The starting design is a nanobody that sits against the β-strands of its target, a nuclear transport factor 2 family protein from Pseudomonadota, making contact mainly through CDR2 and CDR3.

Target sequence: MDLVEQAKGYYRAYERHDRGFMEENLRPDFTFTSPFDDHIDRDAWWKRCWPKEPLHQKFDFVTVMQDGARVFVAYECTMHIPNATHPDAHFRNAELLTFEDGKLKSVEVFFGDPPRGLTRHEFAVQSGAA

Starting nanobody: EVQLVESGGGLVQAGGSLRLSCVASGITISDSSLAWYRQPPGNERDWVATIIGDVTFYADSVKGRFTVSRDNAKNTLYLQMNSLEPEDTATYYCWDISRNIWGQGTLVTVSS

Backbone model:
């Protein structure tokens, strides 16, 4: 199964605010892990992580590699939040995506540096993750 | 400041083994996504292996021969290279993927 395109689709859904894609393609037992979140479930992920208007993002993939049911993704992201102190943020993450039965079972995020001019905490607050 | 420093390269006969080290400072290696790349003479850098979380990924050309690991107490990433072939000759780099920080490289030469 070619999970590279499904992995890219996850990020494109963030860009398009495509809730339907996520409802169809995340497993019911989906978990999300980052330095701020320890295996949060799907309901918590919707509340803490899903971008809300007018926030929008653009993802530029650096590398996307599949090994079995796992996909490693590195991306550069430009996030725009109108009316924030720093409305344009550029950052980079690496993420591990695990699939089960053709749907996304889990995501684990490894942060790069916070966007220029922001601490990690400040970025989390303005992006709605804190 | 963040630094990655590779070592352990050298000249080795085909069929031999080497262990490369990448010592990190200014970051905590256990919290990082890390990779090994190699640049053969006159060529582009090629991906070798990645460790992210507890998961390892390997290029097909090195599967079964190379093992990536880390020692969190020493803040060091390792690449154990076994059954070396002349085609493995390259400068080997470690890379902090999410921070986009490269080491300076260590040369491995495999003679036939």
């Amino acid at each position: 199964m070619d999970l590279v395109e499904q992995a890219k689709g996850y990020y494109r859904a963030y860009e398009r605010h495509d809730r339907g894609f996520m409802e169809e393609n995340l497993r019911p037992d989906f978990t999300f892990t980052s330095p701020f979140d320890d295996h949060i479930d799907r309901d918590a992920w919707w509340k803490r992580c899903w971008p809300k208007e007018p926030l929008h993002q653009k993802f530029d993939f650096v590398t996307v590699m599949q090994d079995g049911a796992r996909v490693f993704v590195a991306y550069e992201c430009t996030m725009h939040i109108p009316n924030a102190t720093h409305p344009d943020a550029h950052f980079r993450n690496a993420e591990l995506l695990t699939f089960e039965d053709g749907k996304l079972k889990s995501v684990e995020v490894f942060f790069g540096d916070p966007p220029r001019g922001l601490t990690r905490h400040e970025f989390a607050v303005q992006s709605g993750a804190a | 400041e963040v630094q990655l420093v590779e070592s352990g390269g050298g000249l080795v006969q085909a069929g031999g083994s080497l262990r490369l080290s990448c010592v990190a400072s200014g970051i905590t290696i256990s919290d990082s996504s890390l990779a090994w790349y190699r640049q053969p003479p006159g060529n582009e850098r090629d991906w070798v292996a990645t460790i992210i979380g507890d998961v390892t990924f390997y290029a097909d050309s090195v599967k079964g021969r190379f093992t990536v690991s880390r020692d969190n107490a020493k803040n060091t990433l390792y690449l154990q290279m076994n059954s070396l072939e002349p085609e493995d000759t390259a400068t080997y780099y470690c890379w902090d993927i999410s921070r986009n920080i490269w080491g300076q490289g260590t040369l491995v030469t495999v003679s036939s």

Residues are numbered sequentially along each chain, not by an antibody scheme. In the binder's CDR2, Thr50, Ile52, Val55 and Phe57 cover a largely hydrophobic patch around target Phe72, Leu96 and Phe110. In CDR3, Ile97, Ser98 and Asn100 lie along target Arg92 to Ala94, while framework Lys63 forms a salt bridge with target Asp67. All structures and outcomes here are computational predictions, and none has been tested experimentally.

Round 1 makes the mutation Ser98→Phe in CDR3. The serine rests against target Asn93 and Ala94 and hydrogen bonds to the backbone of Phe111. The variant scores above the start and becomes the best design so far. Phe98 gives up that hydrogen bond but spreads across target Arg92, Asn93, Ala94, Phe110, Phe111 and Gly112, probably burying enough surface to repay the loss. Elsewhere, binder Thr56 and Tyr58 gain backbone hydrogen bonds to target Arg70 and Asp67, binder Arg99 gains a salt bridge with target Asp113, and binder Ile52 loses some packing.

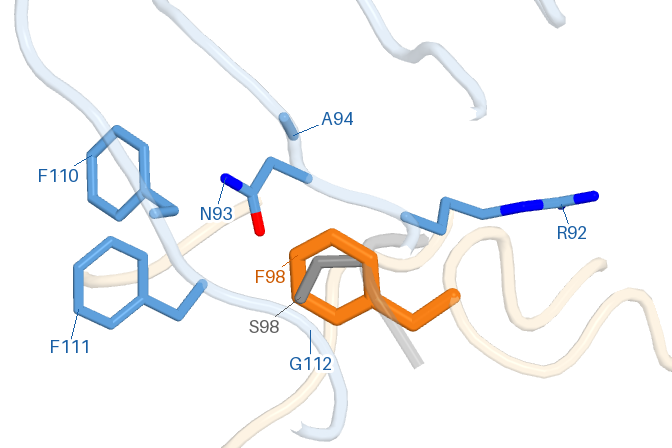
Ser98→Phe beside target Arg92 to Ala94 and Phe110 to Gly112, with the old side chain gray, the new one orange and target residues blue. Here and below, any dashes link polar atoms that lie close in one sampled model; the discussion ignores those that don't recur across predictions.

Round 2 tries Phe57→Arg in CDR2, where the ring lies against target Asp67, Arg70, Phe72 and Leu96. It scores far below the best design so far, and no reliable pose is predicted. Although arginine could in principle pair with Asp67, its charge likely suits neither the hydrophobic patch nor the neighboring Arg70.

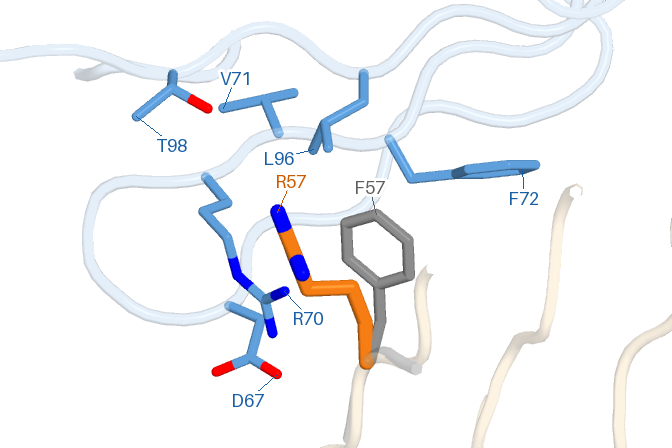
Phe57→Arg overlaid on the earlier pose, with target Asp67, Arg70, Phe72 and Leu96.

In round 3, Asn100→Arg replaces a CDR3 residue that only grazes target Arg92. The result falls far below the round 1 design. The nanobody cannot be placed with confidence, perhaps because a longer, positive side chain crowds or repels Arg92.

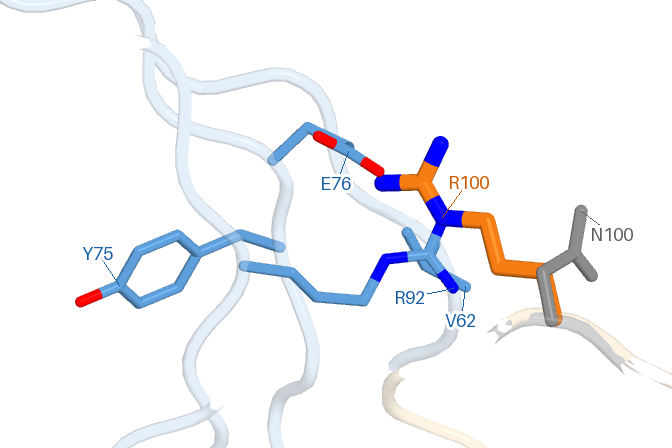
Asn100→Arg overlaid on the earlier pose, near target Val62, Tyr75, Glu76 and Arg92.

Round 4 changes both positions with Phe57→Tyr/Asn100→Trp, adding a hydroxyl to the ring that meets target Phe72 and Leu96 and enlarging the residue beside target Arg92. The pair scores far below the best design so far and yields no dependable complex. A buried hydroxyl or the bulk of tryptophan could be responsible, but their effects cannot be separated.

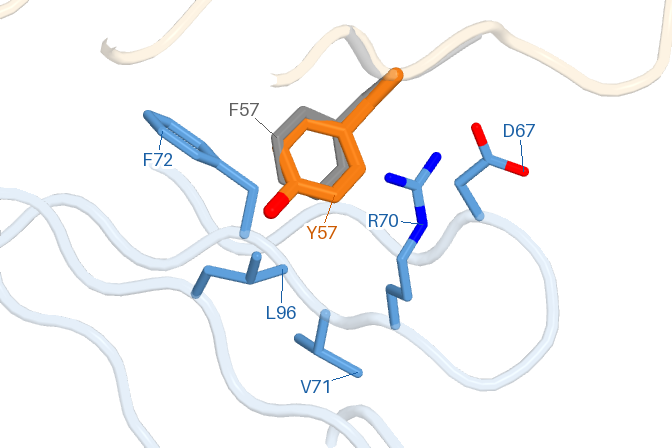
Phe57→Tyr overlaid on the earlier pose, among target Asp67, Arg70, Phe72 and Leu96.

Round 5 tests Tyr58→Arg/Asn100→His. Tyr58 in CDR2 makes a backbone hydrogen bond to target Asp67, and Asn100 lightly touches target Arg92. This variant lands far below the round 1 design, with its placement uncertain. Arginine could make the same backbone bond, so the contacts offer no clear explanation.

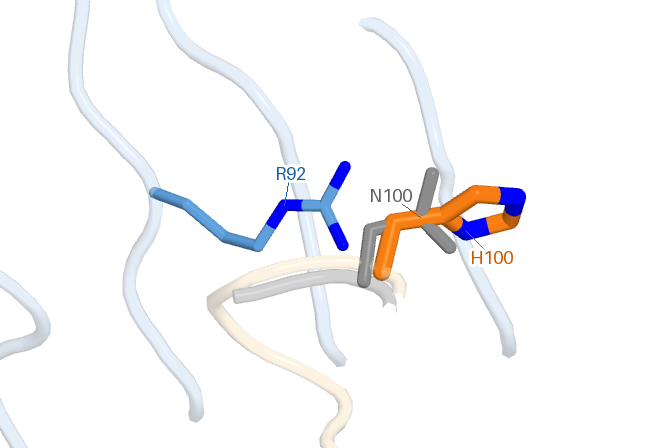
Asn100→His overlaid on the earlier pose, next to target Arg92.

Round 6 introduces Phe98→Trp, enlarging the ring that spans target Arg92 to Ala94 and Phe110 to Gly112. It scores far below the best design so far. No trustworthy pose emerges, which suggests that the space between these segments is too tight for an indole.

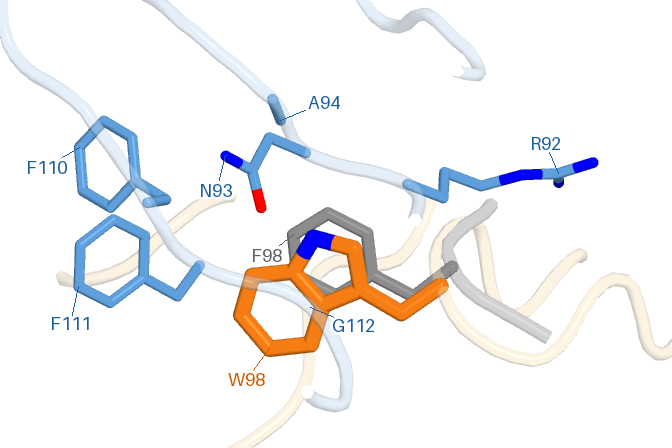
Phe98→Trp with target Arg92 to Ala94 and Phe110 to Gly112.

Round 7 replaces the same ring, between the same target segments, through Phe98→Ile. The variant scores below the round 1 design. Ile98 still meets target Asn93, Ala94 and Gly112 but misses Arg92, Phe110 and Phe111, and binder Arg99 loses its salt bridge. The shorter, branched side chain seems to underfill the site, and added packing by binder Val55, Phe57 and Asn100 does not compensate.

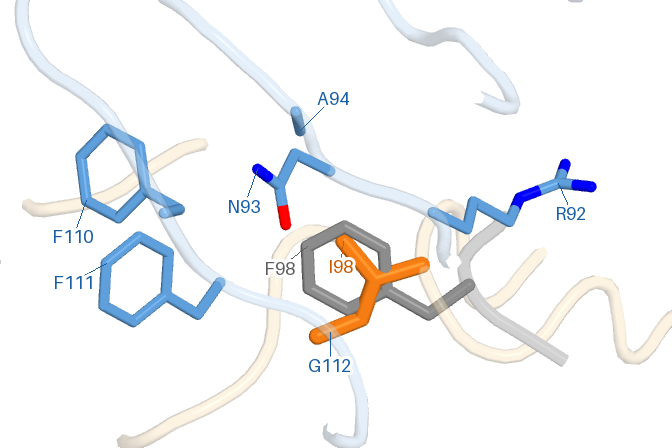
Phe98→Ile with target Arg92 to Ala94 and Phe110 to Gly112.

Round 8 brings Ser33→Met/Ile52→Trp. Ser33 in CDR1 just reaches target Phe72, while Ile52 in CDR2 leans on Phe72 and Phe110. Together the mutations score far below the best design so far, leaving no convincing pose. Both add bulk near Phe72, so crowding is plausible, though either could cause it.

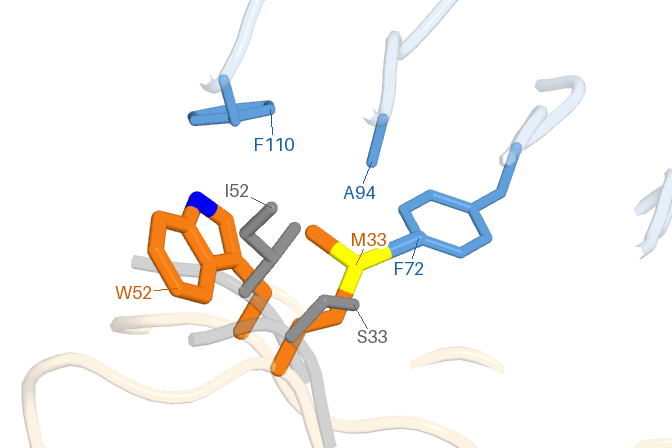
Ser33→Met/Ile52→Trp near target Phe72, Ala94 and Phe110.

Round 9 applies Ile97→Asp/Phe98→Ile in CDR3. Ile97 touches target Phe72 and makes a backbone hydrogen bond to Arg92, and Phe98 fills the site by target Ala94 and Phe110. The score is far below that of the round 1 design, and the complex is poorly defined. Because Phe98→Ile alone costs less, the aspartate probably adds a penalty by putting charge against Phe72.

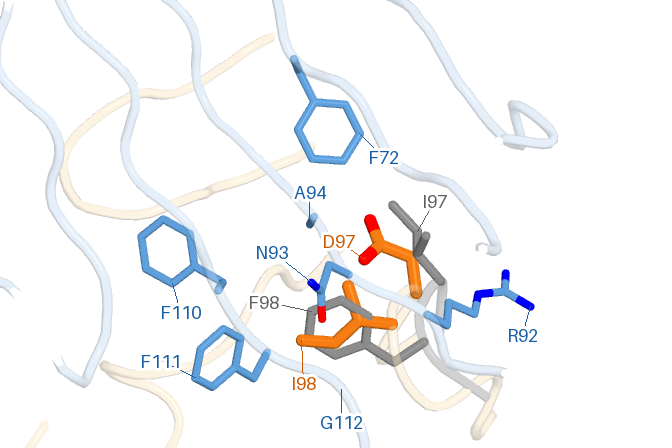
Ile97→Asp/Phe98→Ile with target Phe72, Arg92, Ala94 and Phe110.

In round 10, Arg99→Lys alters the CDR3 residue that forms a salt bridge with target Asp113. It scores about level with the best design so far, so Arg99 stays. Lysine makes the same bridge, suggesting that either positive side chain serves.

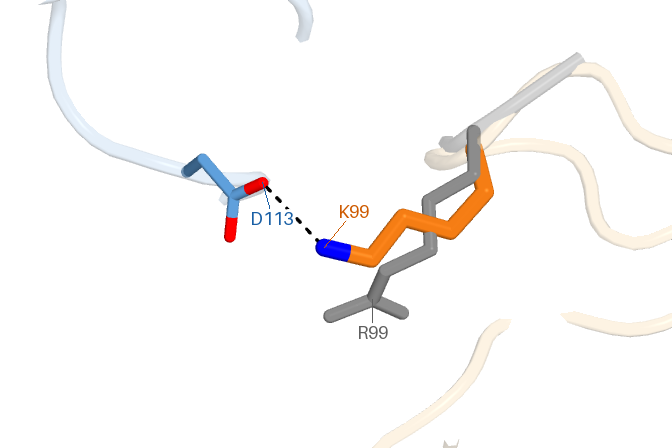
Arg99→Lys beside target Asp113.

Round 11 tries Phe57→Met, removing the ring that contacts target Asp67, Arg70, Phe72 and Leu96. The variant scores above the round 1 design and is carried forward. Met57 lies against target Asp67, Arg70, Val71 and Phe72, and binder Ile52 regains contact with target Ala94. A flexible hydrophobic chain may follow this strand surface more closely than a rigid ring does.

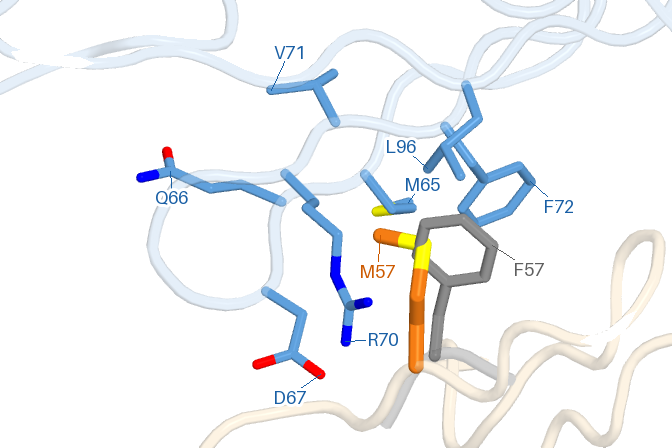
Phe57→Met among target Asp67, Arg70, Val71, Phe72 and Leu96.

Round 12 makes two CDR2 mutations, Thr50→Ser/Tyr58→Lys. Thr50 rests on target Phe72, and Tyr58 has its backbone bond to target Asp67. The pair scores below the round 11 design. Lys58 keeps the bond, but Ser50 leaves Phe72 and only brushes target Met65. Binder Met57 trades target Val71 for Gln66, while binder Ile52 loses target Ala94 and binder Arg99 its salt bridge. The missing threonine methyl may matter, although neither mutation is tested alone.

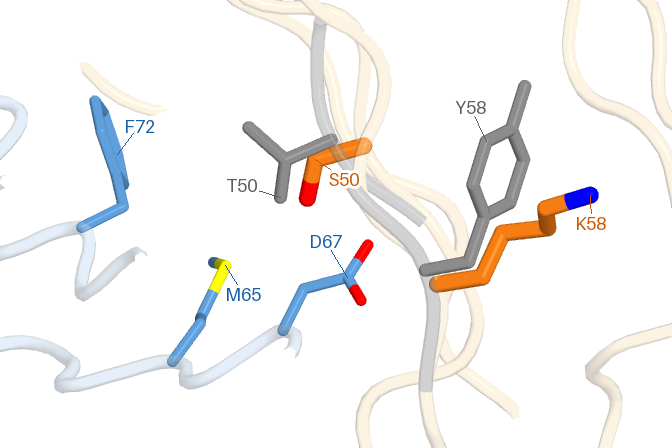
Thr50→Ser/Tyr58→Lys with target Met65, Asp67 and Phe72.

Round 13 tests Ile52→Asn, at a CDR2 position now touching target Ala94, Glu95 and Phe110. It scores above the best design so far and takes its place. Asn52 sits against target Phe72 and Phe110. No new hydrogen bond appears, and the contacts do not readily explain why a polar residue does well here; a less bulky side chain may simply let the loop settle.

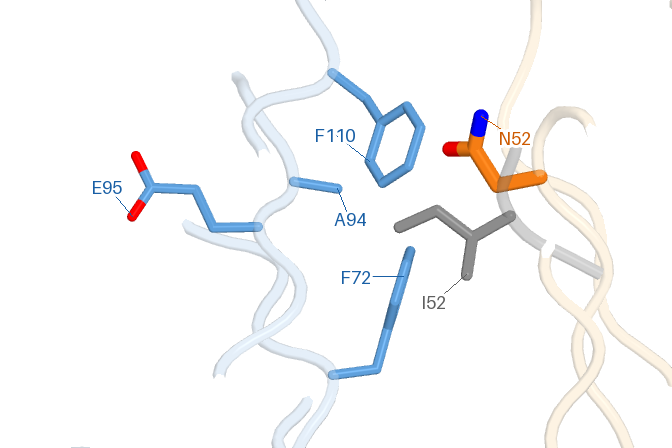
Ile52→Asn near target Phe72, Ala94, Glu95 and Phe110.

Round 14 revisits Phe98→Trp, now with Asn52 and Met57 in the binder. The phenylalanine still covers target Arg92 to Ala94 and Phe110 to Gly112. The variant comes in far below the round 13 design and has no reliable placement. The apparent size limit at position 98 thus persists with the altered CDR2.

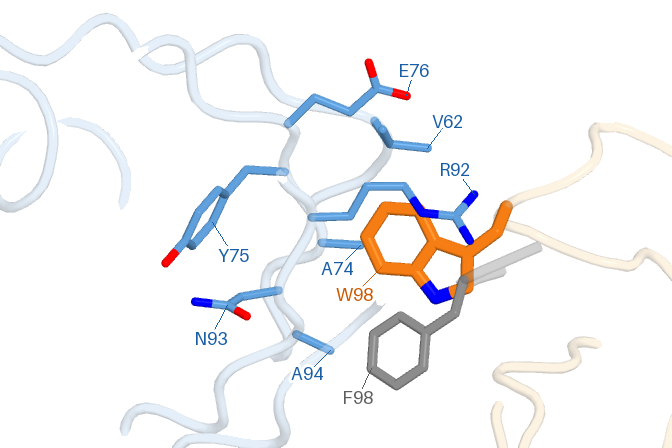
Phe98→Trp with target Val62, Ala74 to Glu76 and Arg92 to Ala94.

In round 15, Val55→Ser changes a CDR2 residue nestled against target Leu96 and Phe110. This scores below the best design so far. Ser55 makes only glancing contact with target Leu96 and Glu108, so the likely cost is the loss of valine's hydrophobic packing.

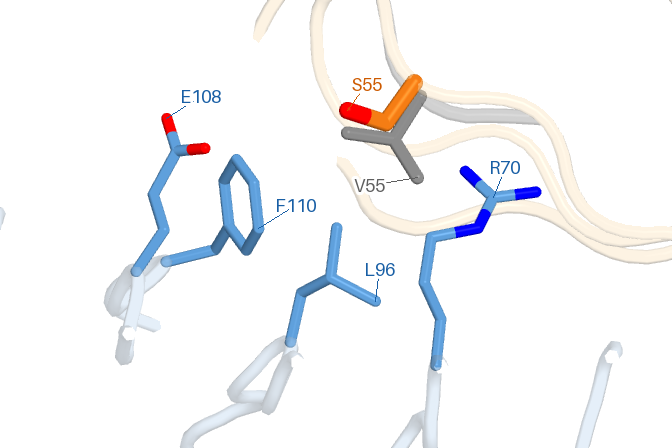
Val55→Ser near target Arg70, Leu96, Glu108 and Phe110.

Round 16 combines Asn52→Ser/Met57→Leu. Asn52 contacts target Phe72 and Phe110, and Met57 at this stage contacts target Asp67, Arg70, Val71, Phe72 and Leu96. The combination scores above the round 13 design, and both mutations are kept. Ser52 retains both aromatic neighbors, Leu57 meets Asp67, Arg70 and Phe72, and the binder's framework Tyr37 gains packing against target Met65. More compact side chains may let the nanobody sit closer, but neither mutation can be credited separately.

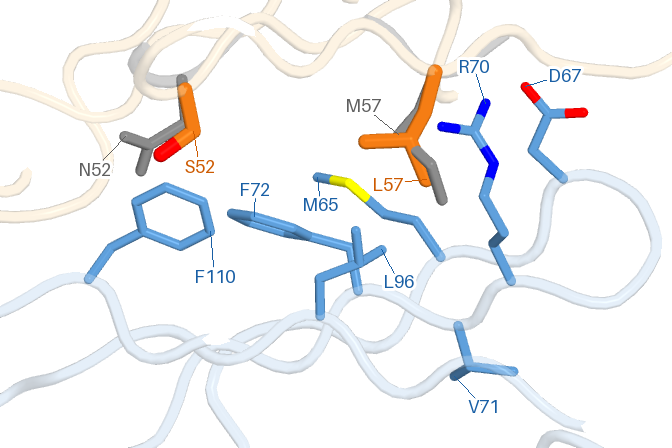
Asn52→Ser/Met57→Leu with target Met65, Asp67, Arg70, Phe72 and Phe110.

Round 17 tries Leu57→Gln, where the leucine lies against target Asp67, Arg70 and Phe72. It scores far below the best design so far, without a dependable pose. Glutamine is close to methionine and leucine in size, so its polarity is the likelier problem.

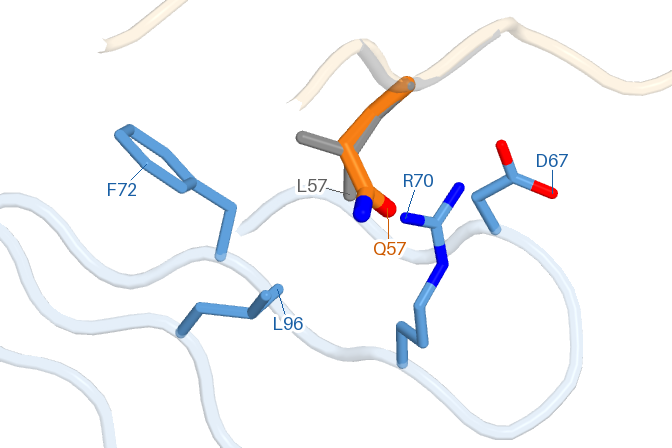
Leu57→Gln overlaid on the earlier pose, with target Asp67, Arg70, Phe72 and Leu96.

The best design overall comes from round 16 and carries Ile52→Ser/Phe57→Leu/Ser98→Phe relative to the start. It scores far above the starting nanobody, and its interface is predicted with confidence.

Final nanobody: EVQLVESGGGLVQAGGSLRLSCVASGITISDSSLAWYRQPPGNERDWVATISGDVTLYADSVKGRFTVSRDNAKNTLYLQMNSLEPEDTATYYCWDIFRNIWGQGTLVTVSS

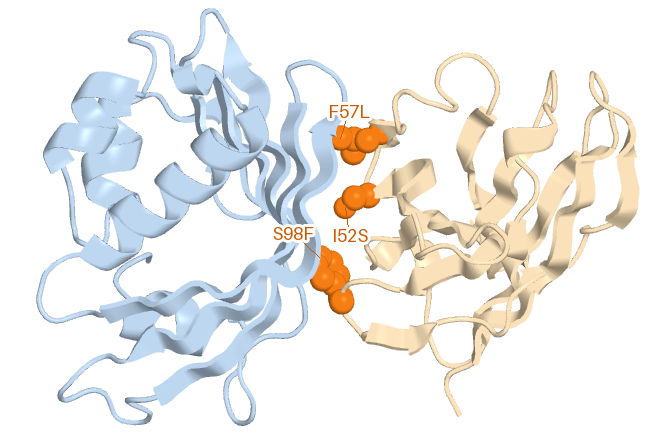
The whole final complex, with the target pale blue, the binder pale orange and the side chains that differ from the start as orange spheres.

Against this target, the predictions favor a binder that covers the hydrophobic strand surface with closely sized side chains. In CDR3, they favor phenylalanine at position 98, between target Arg92 to Ala94 and Phe110 to Gly112, where serine and isoleucine reach less and tryptophan appears too large. In CDR2, position 57 does best with a nonaromatic hydrophobic residue, leucine or methionine, beside target Arg70 and Phe72. Position 52 suits a small residue such as serine or asparagine, and position 55 prefers valine to serine against target Leu96 and Phe110. Binder Thr50 and Ile97 also look worth keeping, though that evidence comes from paired mutations.

Around this core, the final model has backbone hydrogen bonds from binder Thr56, Tyr58 and Ile97 to target Arg70, Asp67 and Arg92, respectively, and a salt bridge from binder Lys63 to target Asp67. Binder Tyr37, Trp47 and Trp95 cover the target strand from Val62 to Gln66, and position 99 accepts arginine or lysine. The predictions disfavor charged or polar side chains at binder position 57, tryptophan at 98 and arginine at 100. With less certainty, they also argue against aspartate at 97 and added bulk at 33, 52 or 100.